# A helical minibinder against a bacterial ABM domain

Our target is a bacterial protein containing an ABM domain. The site runs across a stretch of helices and onto a neighbouring loop rich in aspartate, and our 81-residue minibinder meets it with its first and third helices.

Here is the target: MPHILEMPCFKIKDGVSEADFLRAHEKFNREFMSKQKGYVSHSLIRNGAKWFDVAVWDSVASKQKAYIDIYKYDGIEEYMSFIDQEGTDDDIPLYTVVTTY

And here is the starting binder: MSEDEKKERRRMKFLLLKWLFRQFNRSLEEGNMSEEERKIFEEIQKAFDRYEEKEEAGDGEELEEFMEKIFELLEKLVELR

This is the structural model for those sequences.
């Protein structure tokens, strides 16, 4: 089964410290994302004020399960508090990872 | 926790549920949706609509009950796939 990649685009809220956001993102990855069954990798990238949360999963099913479990993660409200909720994309494409070197 | 903080927390959780549902909606469009899946999808849509209608005047407990229902329906969709 090929791995899948997603990269939702978002902005952080006005007035938020980038250093504080980066610490929250690291905590989110350490406490939740990296522990999910089927987790492959997680990278945070940016272009100016746009941030992209790049996640690779071993299957669509693993990603869907993680998304249900994220709702029950105790730290999710803290993490979301840094993110501008009104700026999320309506459509987040899934990509097939053809190869990684 | 203040009432303003409680409202903000509910709003963030509601937005998370909407985002989660949007991700499942895309996945369902990639394959044929069973009749059972279609019914659950429609129930989720109705629950979101009802939540938004009541949000300004709604009892916080009532709004939490709607979110619990939406989450349970999302879990059911995951289990069917």
């Amino acid at each position: 089964m090929p791995h899948i990649l997603e990269m939702p685009c978002f902005k952080i809220k006005d007035g938020v410290s980038e250093a504080d956001f980066l610490r929250a993102h690291e905590k989110f990855n350490r406490e939740f994302m990296s522990k999910q069954k089927g987790y492959v990798s997680h990278s945070l990238i940016r272009n100016g004020a746009k941030w992209f949360d790049v996640a690779v999963w071993d299957s669509v099913a693993s990603k869907q399960k993680a998304y249900i479990d994220i709702y029950k993660y105790d730290g999710i409200e803290e993490y979301m508090s840094f993110i501008d909720q009104e700026g999320t994309d309506d459509d987040i494409p899934l990509y097939t990872v053809v190869t990684t070197y | 926790m203040s009432e303003d903080e409680k409202k903000e927390r509910r709003r963030m959780k509601f937005l998370l549920l909407k985002w989660l549902f949007r991700q499942f909606n895309r996945s369902l469009e990639e394959g044929n949706m069973s009749e059972e899946e279609r019914k659950i999808f429609e129930e989720i849509q109705k629950a979101f609509d009802r939540y938004e209608e009541k949000e300004e005047a709604g009892d916080g407990e009532e709004l939490e009950e709607f979110m619990e229902k939406i989450f349970e329906l999302l879990e059911k969709l995951v289990e069917l796939r």

Nothing here has been made or tested; all structures and binding effects are computed. Each design makes one change to the best binder so far, which we call the reference.

## The middle of the first helix

We begin with arginine in place of Trp19, which rests on the target's Tyr67 and Ile92. With arginine in place, predicted binding rises. It hydrogen-bonds to the target's Gln85, lies against Thr88 and forms a salt bridge with Asp90, so a long, positive side chain probably suits this acidic loop. This becomes the reference.

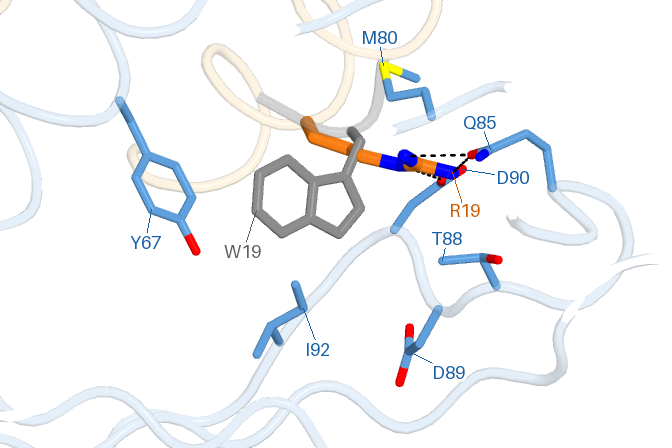
Arginine (orange) in place of Trp19 (gray), with target residues in blue, including Tyr67, Gln85, Asp90 and Ile92. Throughout, dashed lines are the polar contacts of just the one model drawn; a bond that most other predictions lack is treated as absent in the text.

Next comes histidine in place of Leu17, which touches the target's Tyr71. The modelled interaction suffers badly. Histidine keeps that contact and even adds a hydrogen bond, but the binder's Arg19 loses its salt bridge. The position may need leucine's particular nonpolar shape.

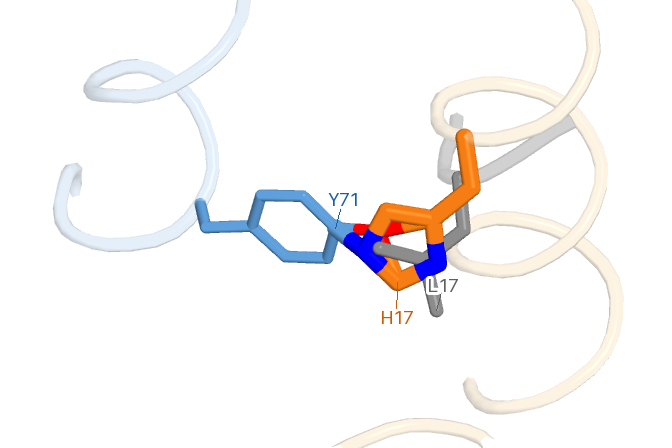
Histidine in place of Leu17, beside the target's Tyr71.

Now take aspartate in place of Ser27, which has no lasting contact in the reference. This variant is predicted to bind more tightly. Aspartate hydrogen-bonds to the target's Gln64, plausibly anchoring this end of the helix, although the Arg19 salt bridge goes. We carry the change forward.

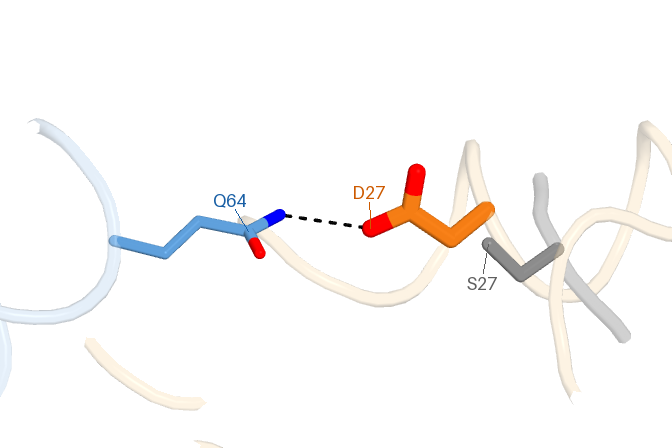
Aspartate in place of Ser27, beside the target's Gln64.

Back at the contact with the target's Tyr71, we try methionine in place of Leu17. This is expected to weaken binding greatly. Methionine still reaches the ring, but the binder's neighbouring Leu16 comes off it. Together with histidine, this suggests that shape matters as well as hydrophobicity.

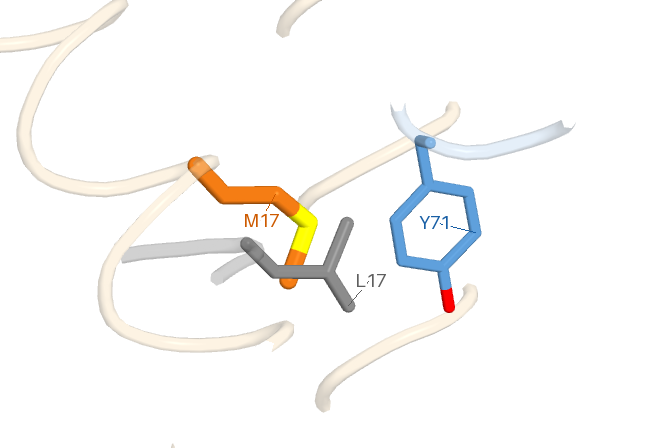
Methionine in place of Leu17, beside the target's Tyr71.

What about alanine in place of Arg19, which hydrogen-bonds to the target's Gln85 and leans on Thr88? Once alanine is introduced, the computed interaction weakens sharply. It only grazes the target's Tyr67, Asp90 and Ile92, and is presumably too short to engage the loop.

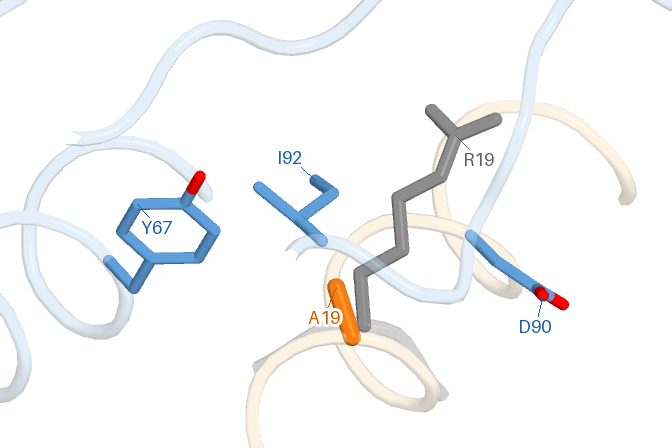
Alanine in place of Arg19 near the target's Tyr67, Asp90 and Ile92, with the old binder laid onto the new pose.

## Contacts along the target's helices

On the third helix, we put threonine in place of Val78, which sits against the target's Gln64, Lys65 and Ile68. In the prediction, the binder holds on less tightly. Threonine has the same partners and a similar shape, so the likely cost is a hydroxyl where a methyl group fitted.

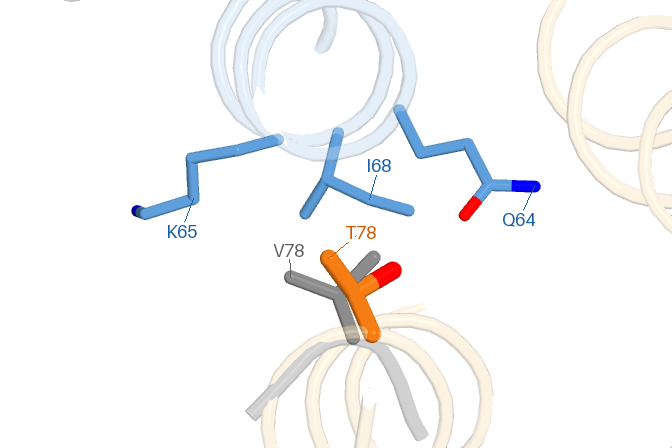
Threonine in place of Val78, with the target's Gln64, Lys65 and Ile68.

The next design has tyrosine in place of Leu16, which nestles among the target's Tyr71, Ile76 and Met80. Predicted binding falls steeply. Tyrosine hydrogen-bonds to the target's backbone at Tyr67 and touches Ile70 and Met80, but gives up Tyr71 and Ile76. The ring is probably too bulky to sit as leucine does.

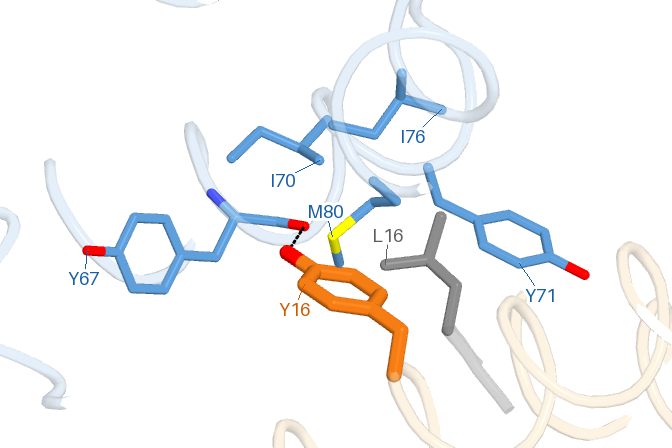
Tyrosine in place of Leu16, with the target's Tyr67, Ile70, Tyr71, Ile76 and Met80.

Then we have methionine in place of Leu74, a contact for the target's Ile68. The computed interaction suffers heavily. Methionine merely brushes Ile68, which suggests that the branched leucine fills this space better.

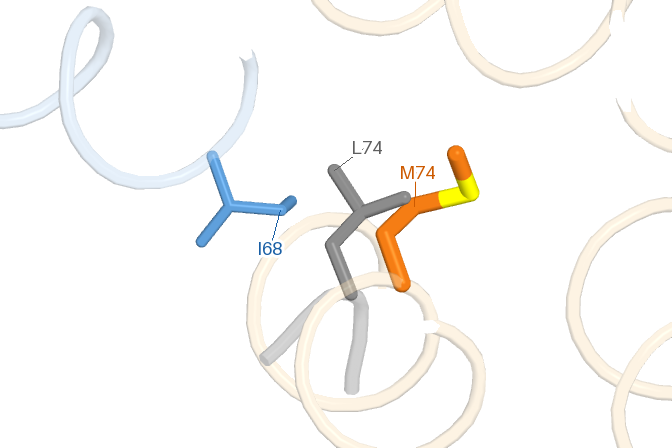
Methionine in place of Leu74, near the target's Ile68.

Consider alanine in place of Arg9, which forms a salt bridge with the target's Glu77. This variant is predicted to bind less tightly than the reference. Alanine still touches Glu77 but cannot pair with its charge, the likely source of the loss.

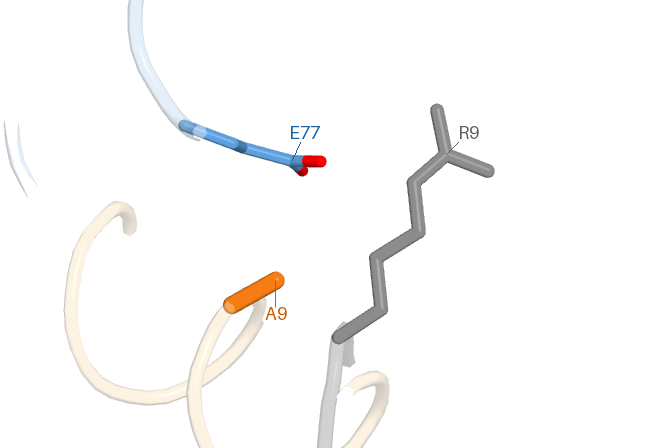
Alanine in place of Arg9, beside the target's Glu77.

Further along, we put methionine in place of Gln23, which lies against the target's Gln64. This is expected to weaken binding a great deal. Methionine turns to the target's Tyr67 and Ile92, and the binder's Arg81 loses its hydrogen bond to Gln64. The new hydrophobic contact apparently cannot make up for that rearrangement.

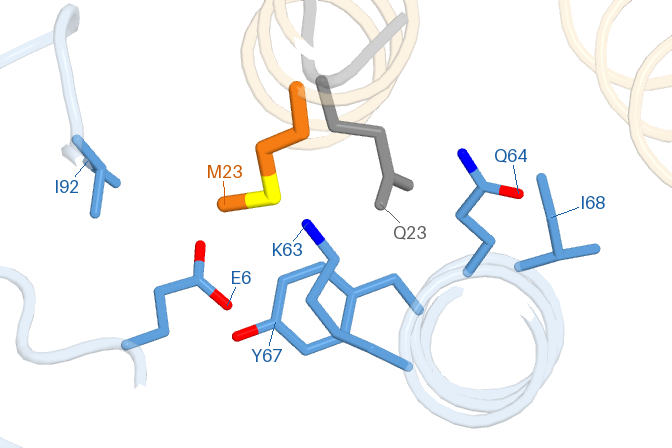
Methionine in place of Gln23, with target residues including Gln64, Tyr67 and Ile92.

Next is valine in place of Met12, which covers the target's Glu77 and Met80. Once valine is introduced, the modelled interaction weakens. Both partners remain, so the contacts offer little explanation, though valine is generally less comfortable in a helix.

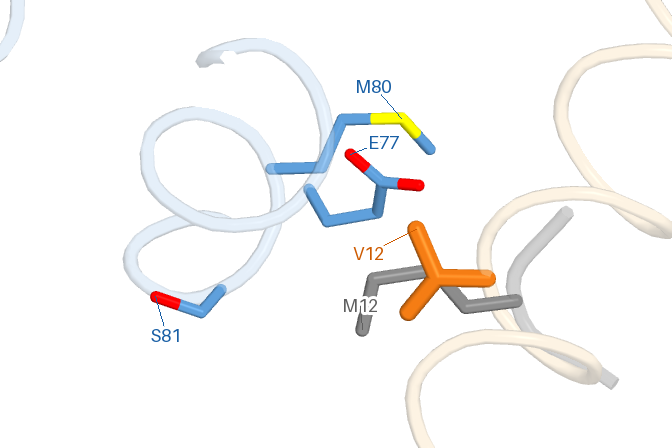
Valine in place of Met12, with the target's Glu77, Met80 and Ser81.

We return to the contact with the target's Gln64, now with tyrosine in place of Gln23. The binder appears, in the model, to bind far less tightly. Like methionine, tyrosine moves onto the target's Tyr67 and Ile92, and the Arg81 hydrogen bond disappears again. Large, mostly nonpolar side chains seem a poor match here.

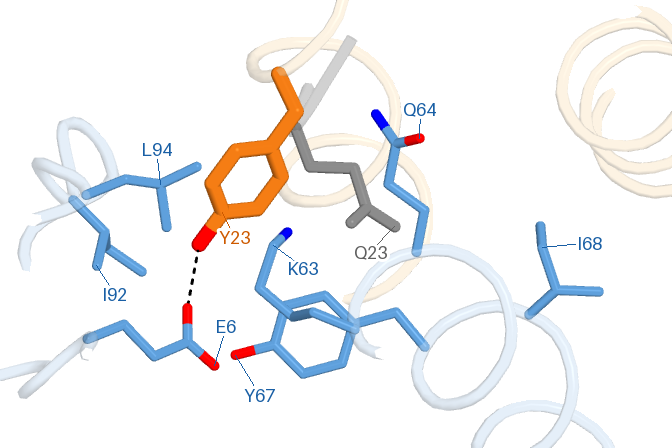
Tyrosine in place of Gln23, with target residues including Gln64, Tyr67 and Ile92.

## The charged edges

Now we try lysine in place of Arg19, whose partners are the target's Gln85 and Thr88. With lysine in place, predicted binding drops a long way. It keeps both partners but loses the hydrogen bond to Gln85's backbone. Charge alone seems insufficient; arginine's broad, flat tip may be what fits.

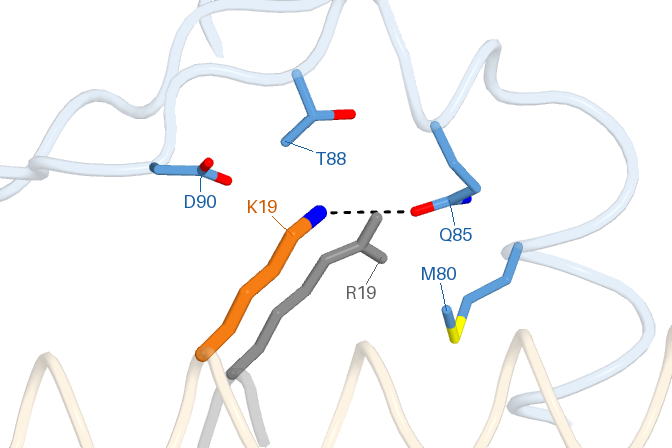
Lysine in place of Arg19, with the target's Met80, Gln85, Thr88 and Asp90.

Then comes alanine in place of Glu75, which sits close to a like charge, the target's Asp69. The predicted interaction suffers. Alanine removes that repulsion and touches the target's Ile68, but the binder's Leu16 and Leu20 lose packing contacts. Those distant shifts may outweigh the local relief.

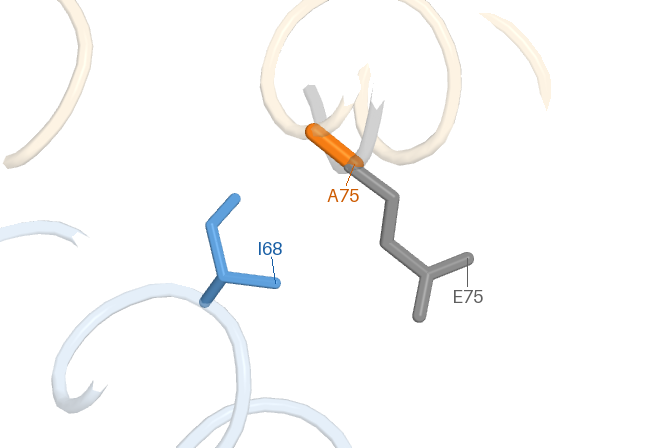
Alanine in place of Glu75, beside the target's Ile68.

We follow with glutamate in place of Arg22, the salt-bridge partner of the target's Asp90. This variant is predicted to bind far less tightly. Glutamate still lies against Asp90, so an attraction has presumably become a repulsion.

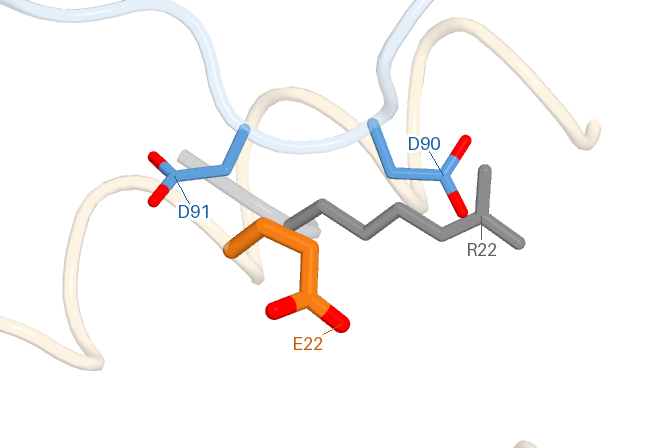
Glutamate in place of Arg22, with the target's Asp90 and Asp91.

## Around the target's Gln64 and beyond

Here is serine in place of Gln23, again at the contact with the target's Gln64. This is expected to improve binding. Serine hydrogen-bonds to Gln64 and touches the target's Lys63. Elsewhere, the binder's Leu15 settles onto the target's Thr88 and Asp90, while Arg19 lets go of Gln85. A small polar residue probably lets the helix seat better than glutamine, methionine or tyrosine does. This is our new reference.

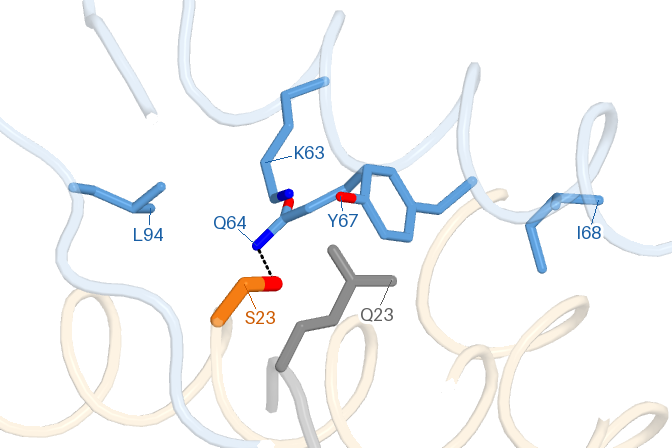
Serine in place of Gln23, with target residues including Lys63, Gln64 and Tyr67.

Next we put glutamine in place of Phe66, a third-helix residue with no regular target contact. Once it is introduced, the computed interaction persists essentially unaltered. Glutamine makes no lasting contact either, which probably explains the indifference. We keep phenylalanine.

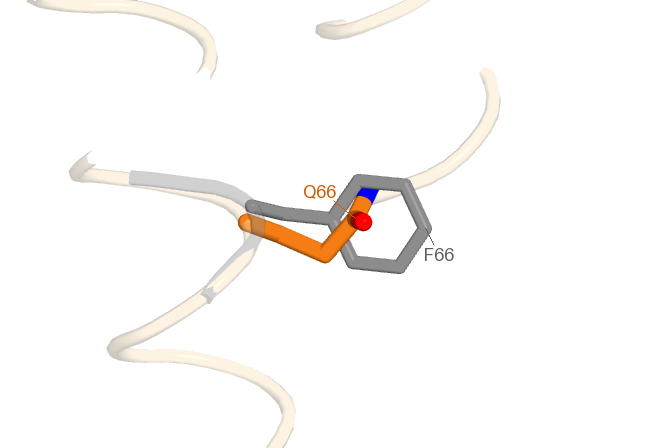
Glutamine in place of Phe66, with no target residue close enough to draw.

At the binder's tail, we try glutamine in place of Arg81, which now only skims the target's Gln64. The binder appears to bind much less tightly in the prediction. Glutamine skims Gln64 too, so local contacts do not explain this. Far away, the binder's Lys13 loses its salt bridge to the target's Glu77, perhaps reflecting a shift in pose.

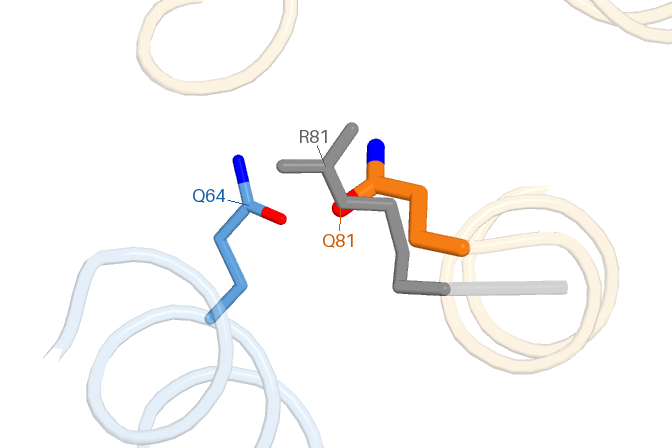
Glutamine in place of Arg81, near the target's Gln64.

## What this target wants

The best design overall has arginine in place of Trp19, serine in place of Gln23 and aspartate in place of Ser27. It is predicted to bind far better than the start, with a confidently modelled interface.

Its sequence is: MSEDEKKERRRMKFLLLKRLFRSFNRDLEEGNMSEEERKIFEEIQKAFDRYEEKEEAGDGEELEEFMEKIFELLEKLVELR

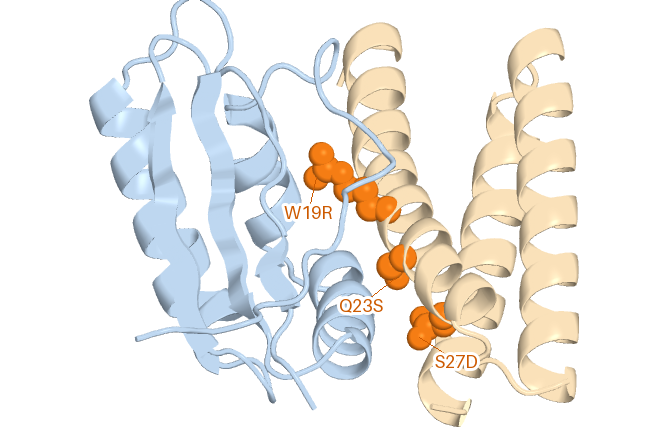
The final complex, with the target in pale blue, the binder in pale orange and the side chains that differ from the start as orange spheres.

Against the target's helices, the predictions favor closely fitted nonpolar side chains: the binder's Met12 and Leu16 at the target's Met80, Leu16 and Leu17 at Tyr71, and Leu74 and Val78 near Ile68. The binder's Leu20 and Phe71 also pack here, though neither was varied.

At the acidic patches, they favor arginine: the binder's Arg9 facing the target's Glu77, and Arg19 and Arg22 facing the loop around Asp90. In the final model, Arg19 lies against the target's Tyr67, Asp90 and Ile92 and hydrogen-bonds to the backbone of Asp89. At the target's Gln64, they favor short hydrogen-bonding partners, the binder's Ser23 and Asp27. They also favor keeping the binder's Arg81 and Glu75, the latter now paired with the target's Lys72.

The predictions argue against bulk at binder positions 16 and 23, a negative charge at 22, and even mild-looking swaps such as methionine for Leu17 or Leu74, lysine for Arg19 and threonine for Val78.